# Side-chain requirements of a minibinder against a bacterial transposase

The site considered here, on a bacterial transposase, poses a problem of mixed chemistry. Its largely helical surface sets aromatic and aliphatic side chains among glutamines and charges of both signs. A binder has to cover the nonpolar groups while leaving their polar neighbours either a partner or access to water.

The target sequence, which may be a single domain of the protein, is: MLGVIKIDEKKVLKPIDEMLADPWQVDIQELFEASVNEPNEIKKNLYDSLYTYILQKRQEDIINRPGFVI

The starting design, a minibinder of 91 residues, is: QSYEGIQLTKALKKAESVDDVKDFVRWFLEMVQRKDPKVKNAVQQVPQAISKENTIKGVARETIRIVEGSPKASQQMINDVLVLEPLYLNQ

The two are predicted to dock like this:
Amino acid sequence: MLGVIKIDEKKVLKPIDEMLADPWQVDIQELFEASVNEPNEIKKNLYDSLYTYILQKRQEDIINRPGFVI
Amino acid sequence: QSYEGIQLTKALKKAESVDDVKDFVRWFLEMVQRKDPKVKNAVQQVPQAISKENTIKGVARETIRIVEGSPKASQQMINDVLVLEPLYLNQ
């Protein structure tokens, strides 16, 4: 059997995790427009998934805000 | 009222800005599209239209207009976006 050399297993994830760490730093309209205008269908689907993720995280944050006293 | 409509109603009670209302509308339409892909064209038109709006009234107006005008929108989807109607009617 061959050894699998494992080198820095987090190289791919670190920049992705840093980009997603604060959903409020993403320009949501720009991301939406990128997802609509991207000609490469595989990349377009990736942008659409990012858009969905950011919206869901923002929704969670907003819903958890203290509300008015009615 | 659908689950997504109920979540939109809850989120609107927490909104603090026009941008928050836009995010809720974007979120709502994306969730509806995942359940009913045939409304994709309406879902794509709304973010473009509301990006230009600077008032909550304008966001509500454009969202309702586009969804009600869509030939593929279900009655449930129309009923759900009508939770925005008080924002359009009340300044």
């Amino acid at each position: 059997m061959l050894g699998v050399i494992k080198i820095d297993e987090k190289k791919v994830l670190k920049p992705i995790d840093e980009m997603l760490a604060d959903p409020w730093q993403v320009d949501i309209q720009e991301l939406f427009e990128a997802s609509v205008n991207e000609p490469n269908e595989i990349k377009k689907n990736l942008y659409d998934s990012l858009y969905t993720y950011i919206l869901q995280k923002r929704q969670e944050d907003i819903i958890n805000r203290p509300g008015f006293v009615i | 009222q659908s689950y997504e409509g109920i979540q939109l109603t809850k989120a609107l009670k927490k909104a603090e800005s026009v941008d928050d209302v836009k995010d809720f509308v974007r979120w709502f339409l994306e969730m509806v599209q995942r359940k009913d892909p045939k409304v994709k064209n309406a879902v794509q038109q709304v973010p473009q239209a509301i990006s230009k709006e600077n008032t909550i009234k304008g966001v509500a107006r454009e969202t309702i207009r586009i969804v009600e005008g869509s030939p593929k929108a279900s009655q449930q989807m129309i009923n759900d976006v009508l939770v925005l109607e008080p924002l359009y009617l009340n300044q």

All structures and effects on binding are computed rather than measured, and they may be mistaken.

In the starting model, binder helix 2 lies along the target from Y51 to I62. Binder K14 in helix 1, E16 in the following loop and D20 in helix 2 gather around target R65, while helix 3 meets target Q29 and F32. Each mutant is made from, and compared with, the best design so far, called the parent sequence. All changes are in the binder.

## K14→S/E30→F

The mutant K14→S/E30→F is predicted to be neutral for binding and is not kept. In helix 1, serine gives up the lysine's packing against target I62 and hydrogen bonds with R65, touching target F68 instead. In helix 2, phenylalanine loses the glutamate's hydrogen bond to target T52 but still rests against Y51 and T52, and removes a negative charge near target D48. Gains and losses may cancel.

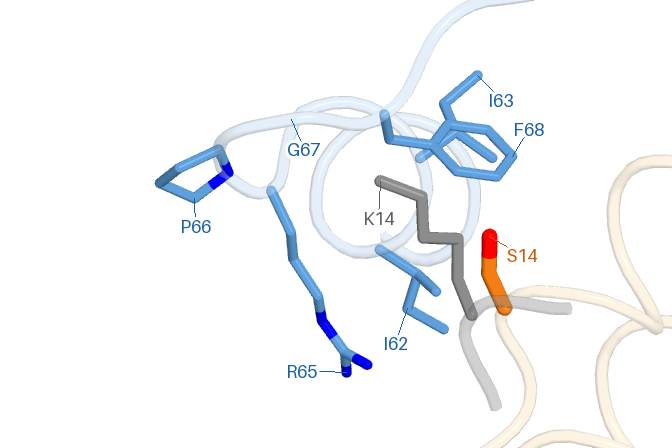
K14→S, with the old side chain in gray, the new one in orange, and target residues including I62, R65 and F68 in blue. Throughout, dashed lines are the polar contacts of just the one model drawn; some don't hold up in repeat predictions, and the text doesn't count them.

## Q7→L/R34→H

Together, Q7→L/R34→H are predicted to impair binding severely. In the parent sequence, Q7 in helix 1 only grazes target Q59 and I63, whereas R34 in helix 2 lies against target T52 and hydrogen-bonds to it. The shorter, mostly uncharged histidine may not reproduce that contact, but the mutant cannot be placed reliably on the target, and neither change can be singled out.

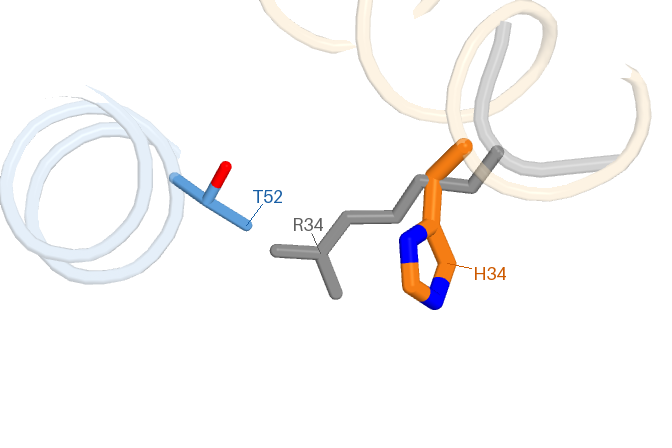
R34→H beside target T52, with the mutant laid onto the parent's pose.

## R26→I/R34→T

The mutant R26→I/R34→T is predicted to be strongly deleterious. It replaces two arginines of helix 2: R26, which covers target I28 and L55 and hydrogen-bonds to Q29, and R34, the partner of target T52. No dependable complex emerges. Short, β-branched residues plausibly lack the reach these contacts need, and they also suit a helix less well.

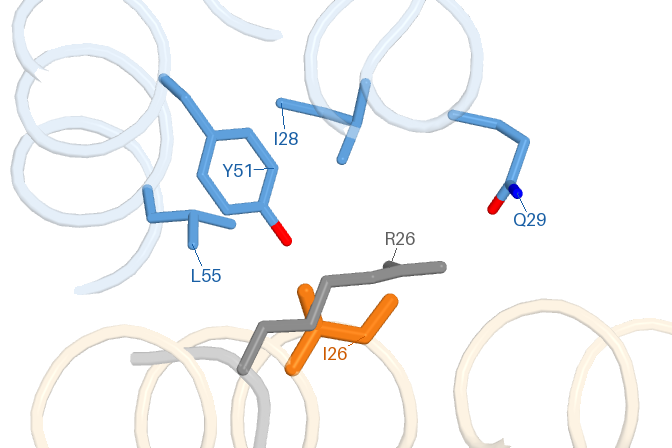
R26→I among target I28, Q29, Y51 and L55.

## Q48→R

The single change Q48→R is predicted to improve binding and enters the parent sequence. The glutamine, in helix 3, rests on target F32, whereas the longer, positively charged arginine forms a salt bridge with target E33. That charge pair is the likeliest source of the gain. Elsewhere, binder A11 and K14 come against target I63, and binder W27 gains a hydrogen bond to target Q59.

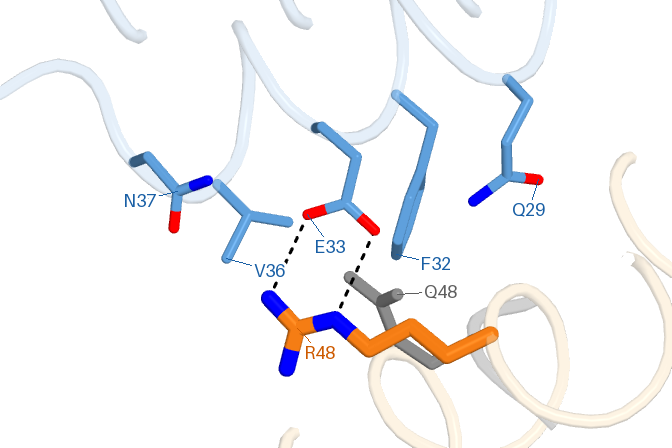
Q48→R near target F32, E33 and V36.

## E16→Y/M31→S

Binding is predicted to be impaired by E16→Y/M31→S. Tyrosine in the binder loop still lies against target R65 and adds a hydrogen bond to the backbone of target F68, but it cannot keep the glutamate's salt bridge. In helix 2, serine loses the methionine's contact with target T52, against which binder R34 also stops packing. Either the lost charge pair or the thinner packing could be responsible.

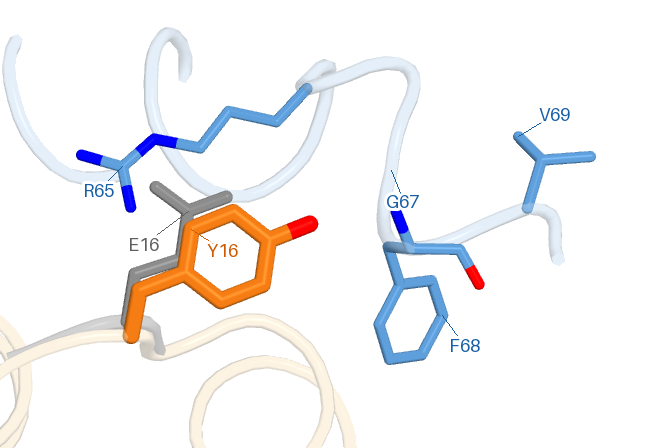
E16→Y with target R65, G67, F68 and V69.

## R26→W/R48→Y

The double aromatic substitution R26→W/R48→Y is predicted to impair binding greatly. It removes the arginine that spans target I28, Q29 and L55, along with the one paired with target E33. Rigid, uncharged rings are probably poor substitutes for these flexible cations, although the modelled complex is too uncertain to show where the rings lie.

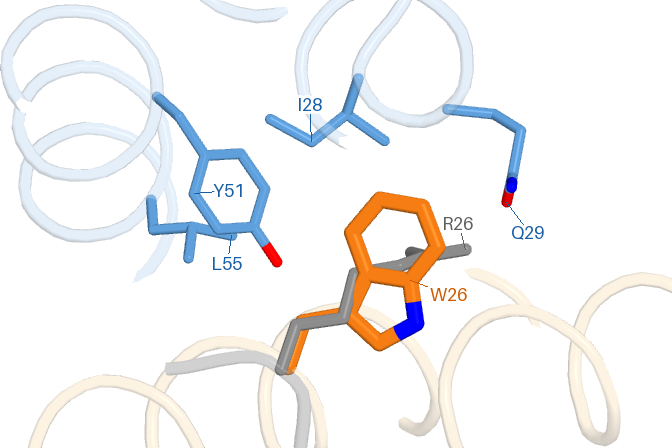
R26→W beside target I28, Q29, Y51 and L55.

## R34→H/Q44→V

For R34→H/Q44→V, the predicted effect is strongly deleterious, and the binder's position is unresolved. In the current parent sequence, R34 forms a salt bridge with target D48 in addition to its contacts with T52, and Q44 in helix 3 touches target V36. Histidine at position 34 now accompanies a large loss alongside two different changes, which casts suspicion on it without clearing the valine.

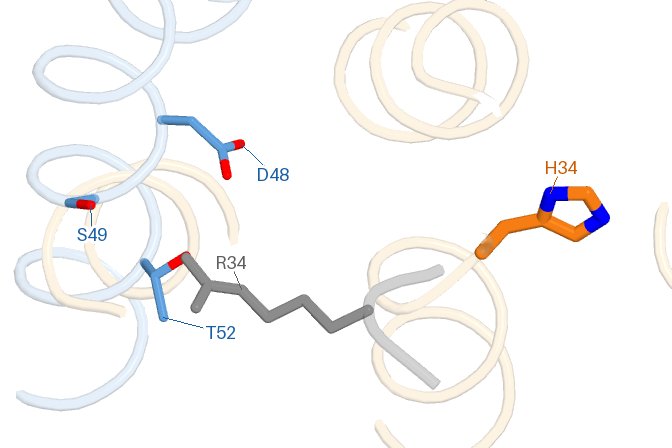
R34→H near target D48, S49 and T52, superimposed on the parent's pose.

## R34→K/P47→V

The mutant R34→K/P47→V is predicted to be beneficial, and both changes are carried forward. Lysine preserves the salt bridge with target D48 and the packing against T52, though not the hydrogen bond. Valine meets target F32 as proline does, and restores a backbone NH that may steady helix 3. Binder K14 and M31 lose packing against target I62 and T52 respectively, so the contacts alone do not explain the gain or assign it to either change.

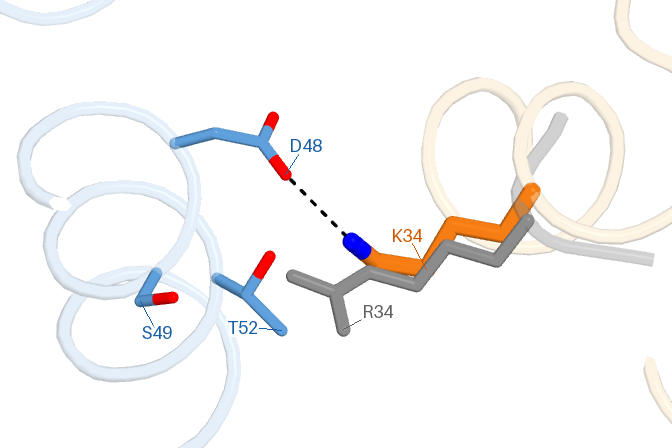
R34→K with target D48, S49 and T52.

## V47→I

Although conservative, V47→I is predicted to impair binding, so valine stays. Both side chains lie against target F32, and the mutant even adds a hydrogen bond from binder K14 to the backbone of target R65. The contacts offer no clear cause; the extra carbon may simply fit less well against the aromatic ring.

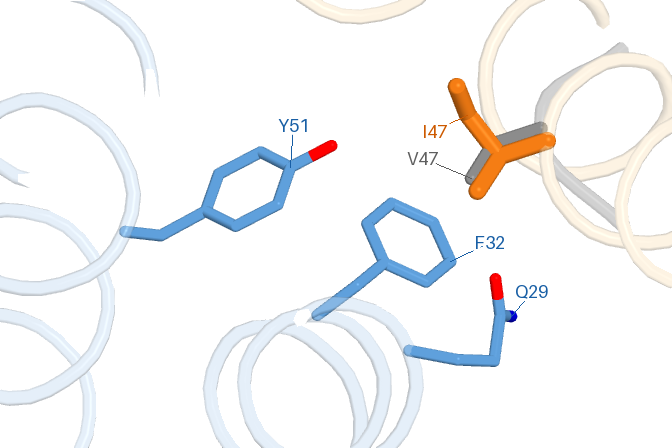
V47→I beside target Q29, F32 and Y51.

## E16→F/D20→P

A large impairment of binding is predicted for E16→F/D20→P. Both original carboxylates form salt bridges with target R65, and binder D20 also touches target I62. The mutant, which has no trustworthy bound arrangement, lacks both charges. Proline may additionally disturb the beginning of helix 2, so electrostatic and structural costs cannot be separated.

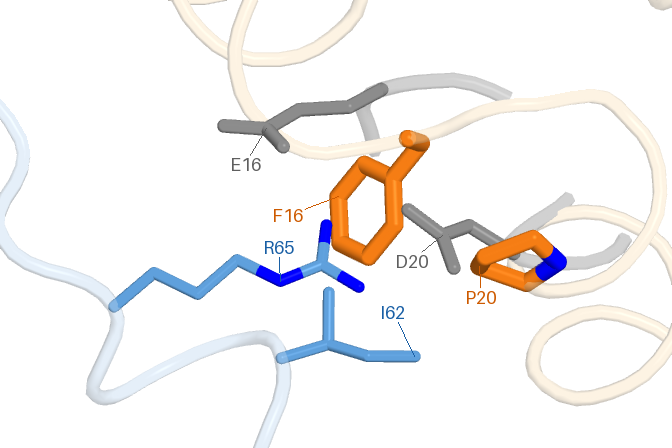
E16→F/D20→P with target I62 and R65, overlaid on the parent's pose.

## D19→E/F24→A

The changes D19→E/F24→A, both in helix 2, are predicted to improve binding and join the parent sequence. Neither acid at position 19 makes a lasting contact with the target. Alanine gives up the phenylalanine's packing against target Q59 and I62 and only brushes Q59, to which binder W27 loses its hydrogen bond.

Helix 1, however, gains contacts: binder K10 meets target I63, while K14 meets target I62 and hydrogen-bonds through its backbone to target R65. Removing the ring may let this helix settle closer, though a contribution from glutamate, a better helix former than aspartate, cannot be excluded.

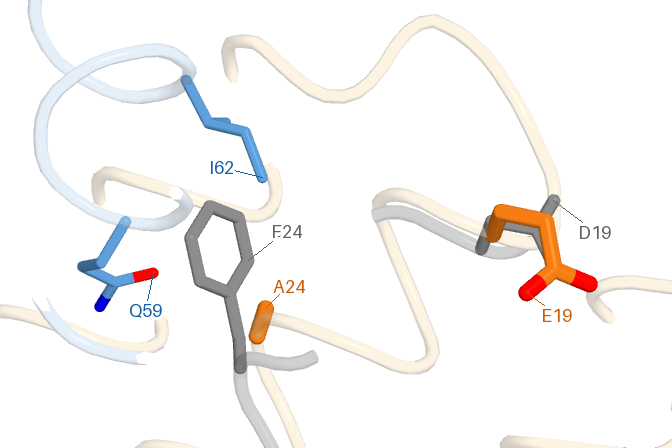
D19→E/F24→A with target Q59 and I62.

## Q7→I/R26→D

The mutant Q7→I/R26→D is predicted to be deleterious. Isoleucine makes fuller contact with target Q59 than the glutamine does. Aspartate keeps the arginine's contact with target L55 but no longer reaches I28. The loss comes despite removal of a positive charge near target R58, which suggests that the long arginine is worth that repulsion, provided position 7 is not the cause.

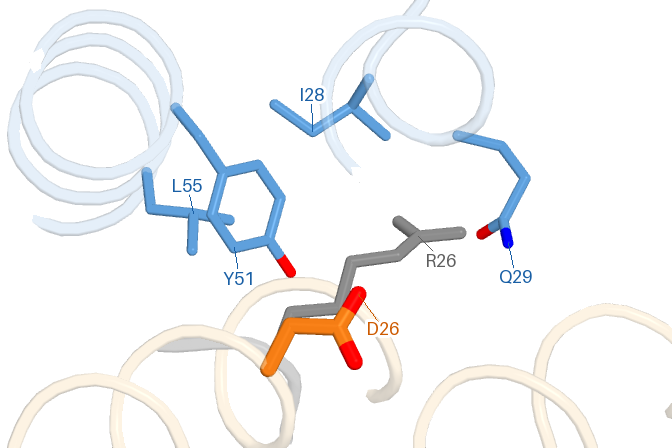
R26→D among target I28, Q29, Y51 and L55.

## D23→S

On its own, D23→S is predicted to be beneficial, and the mutant becomes the parent sequence. This helix 2 position loses a salt bridge with target R58, yet serine stays against R58 and also touches target W24. One turn along, binder R26 is no longer close to the charge of target R58 and forms hydrogen bonds to target Q29 and Y51. The small, neutral residue seems to allow a better local arrangement, worth more than the ion pair.

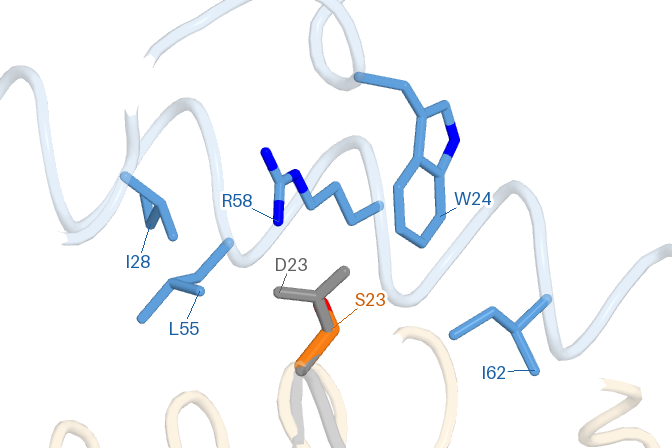
D23→S near target W24, L55 and R58.

## E30→S

The change E30→S is predicted to leave binding about the same, and glutamate is retained. Serine only skims target Y51, T52 and L55, giving up packing against Y51 and a hydrogen bond to T52; binder R26 also loses its hydrogen bond to target Y51. Relief of the repulsion from target D48 may compensate, as it may in the earlier mutant with phenylalanine here.

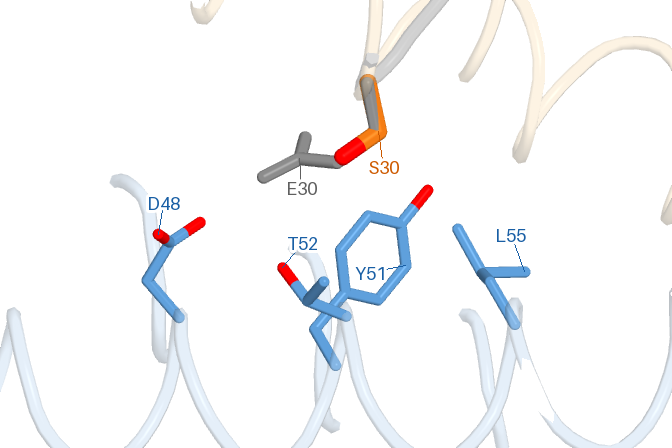
E30→S with target D48, Y51, T52 and L55.

## D20→A/S23→Y

Combining D20→A/S23→Y is predicted to impair binding severely, and no credible complex results. Alanine cannot form the aspartate's salt bridge with target R65, and tyrosine puts a large ring where serine fits against target W24 and R58. Loss of charge, crowding, or both could unseat this end of helix 2.

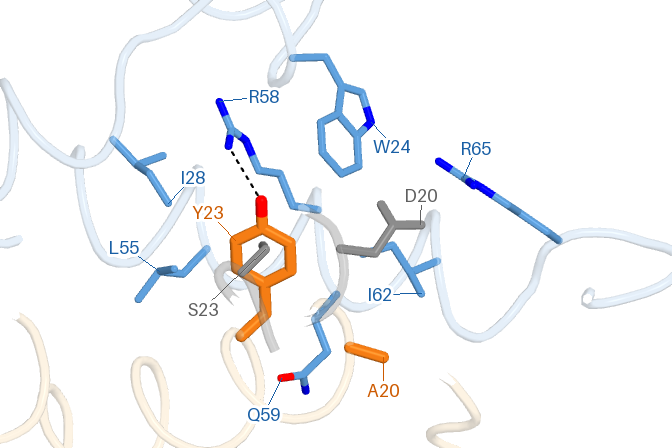
D20→A/S23→Y with target residues including W24, R58, I62 and R65.

## L8→R/A24→I

A neutral effect is predicted for L8→R/A24→I, and neither change is adopted. Position 8 in helix 1 makes only glancing contact with target Q59, whether as leucine or arginine. Isoleucine reaches target I62, and binder A11 gains contact with target Q59. Against this, binder Q7 loses its backbone hydrogen bond to target Q59, and binder E30 and K34 lose contacts with target T52, which may offset the added packing.

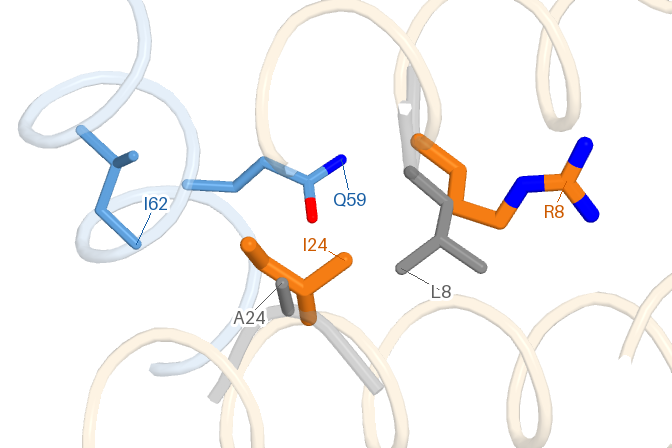
L8→R/A24→I beside target Q59 and I62.

## K14→R/M31→F

The mutant K14→R/M31→F is predicted to be highly deleterious. The parent's K14 lies against target I62 and hydrogen-bonds to the backbone of target I63 and R65, while M31 scarcely reaches target T52. A broad guanidinium group may not fit the lysine's place, or a rigid ring may disrupt packing around helix 2. Without a reliable model the cause stays open, particularly since serine at position 14 is tolerated in an earlier background.

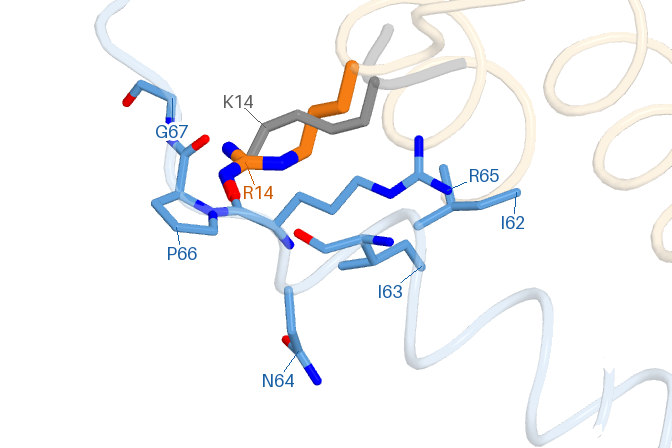
K14→R along target residues I62 to G67.

## E16→R/S23→R

Introducing two arginines, E16→R/S23→R, is predicted to impair binding greatly. The first reverses the charge of a salt-bridge partner of target R65, and the second replaces the small serine beside target W24 and R58. The mutant's contacts cannot be assigned with confidence, but each new cation would face a target arginine, making repulsion a reasonable inference.

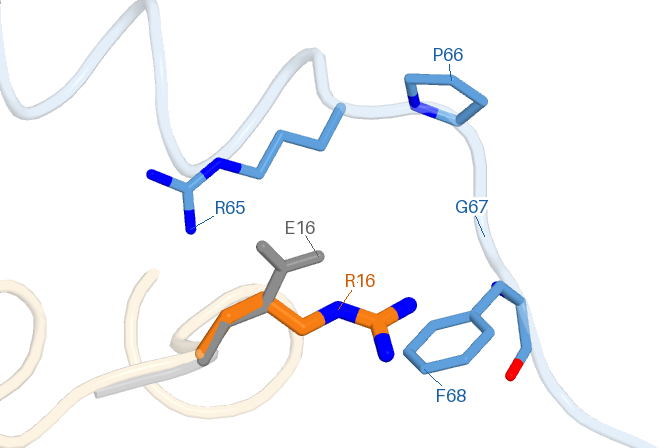
E16→R near target R65, P66, G67 and F68, laid onto the parent's pose.

## A11→N/R48→I

The pair A11→N/R48→I is predicted to be deleterious and is not kept. In helix 1, asparagine extends the alanine's contact with target I63 to Q59 and I62. In helix 3, isoleucine keeps neither the arginine's packing against target F32 nor its salt bridge with E33, and binder K34 also loses its bridge to target D48. New hydrogen bonds to target R58 and Q59 apparently do not make up for these losses.

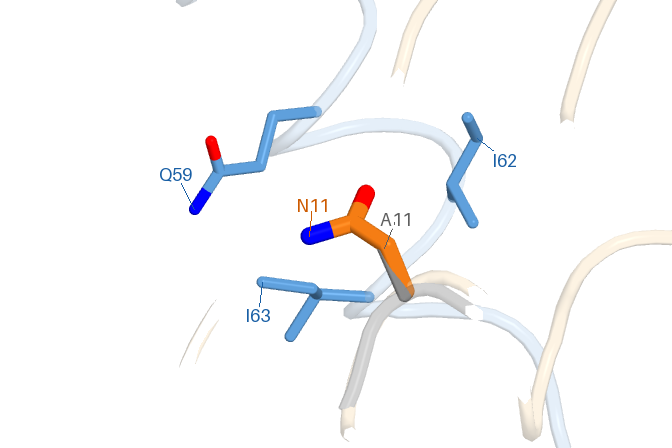
A11→N with target Q59, I62 and I63.

## The resulting design and what the target favors

The best design of the series carries D19→E/D23→S/F24→A/R34→K/P47→V/Q48→R. It is predicted to bind far better than the starting design, and its interface is modelled with confidence.

Its sequence is: QSYEGIQLTKALKKAESVEDVKSAVRWFLEMVQKKDPKVKNAVQQVVRAISKENTIKGVARETIRIVEGSPKASQQMINDVLVLEPLYLNQ

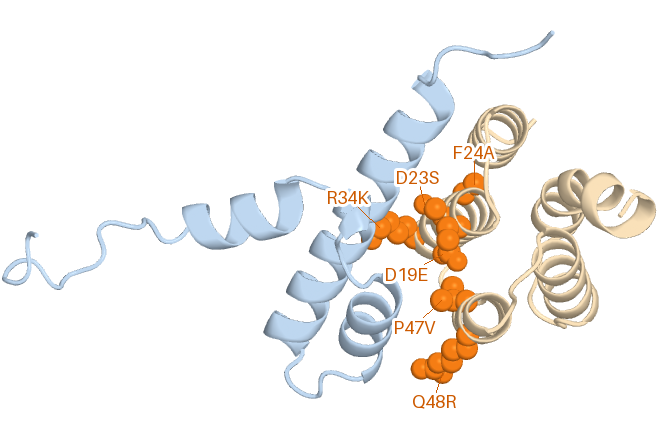
The whole final complex, with the target in pale blue, the binder in pale orange and the side chains that differ from the start as orange spheres.

The predictions favor a binder that answers the target's charges locally: acids at positions 16 and 20 for target R65, a long cation at 34 for target D48, and arginine at 48 for target E33. Of these, only the arginine is supported by a single change. Between them, binder R26 and W27 cover target I28, L55 and Q59 while supplying hydrogen bonds, and K10, A11 and K14 lie against target I62 and I63.

Modest size is favored elsewhere, with serine at position 23 beside target W24 and R58, and valine over isoleucine at 47 against target F32. Position 24 appears not to need an aromatic ring, and position 30 tolerates quite different side chains. The predictions argue against removing or reversing the paired charges, replacing R26 with short or aromatic residues, and putting bulky residues at position 23, although these warnings all come from mutants with two changes.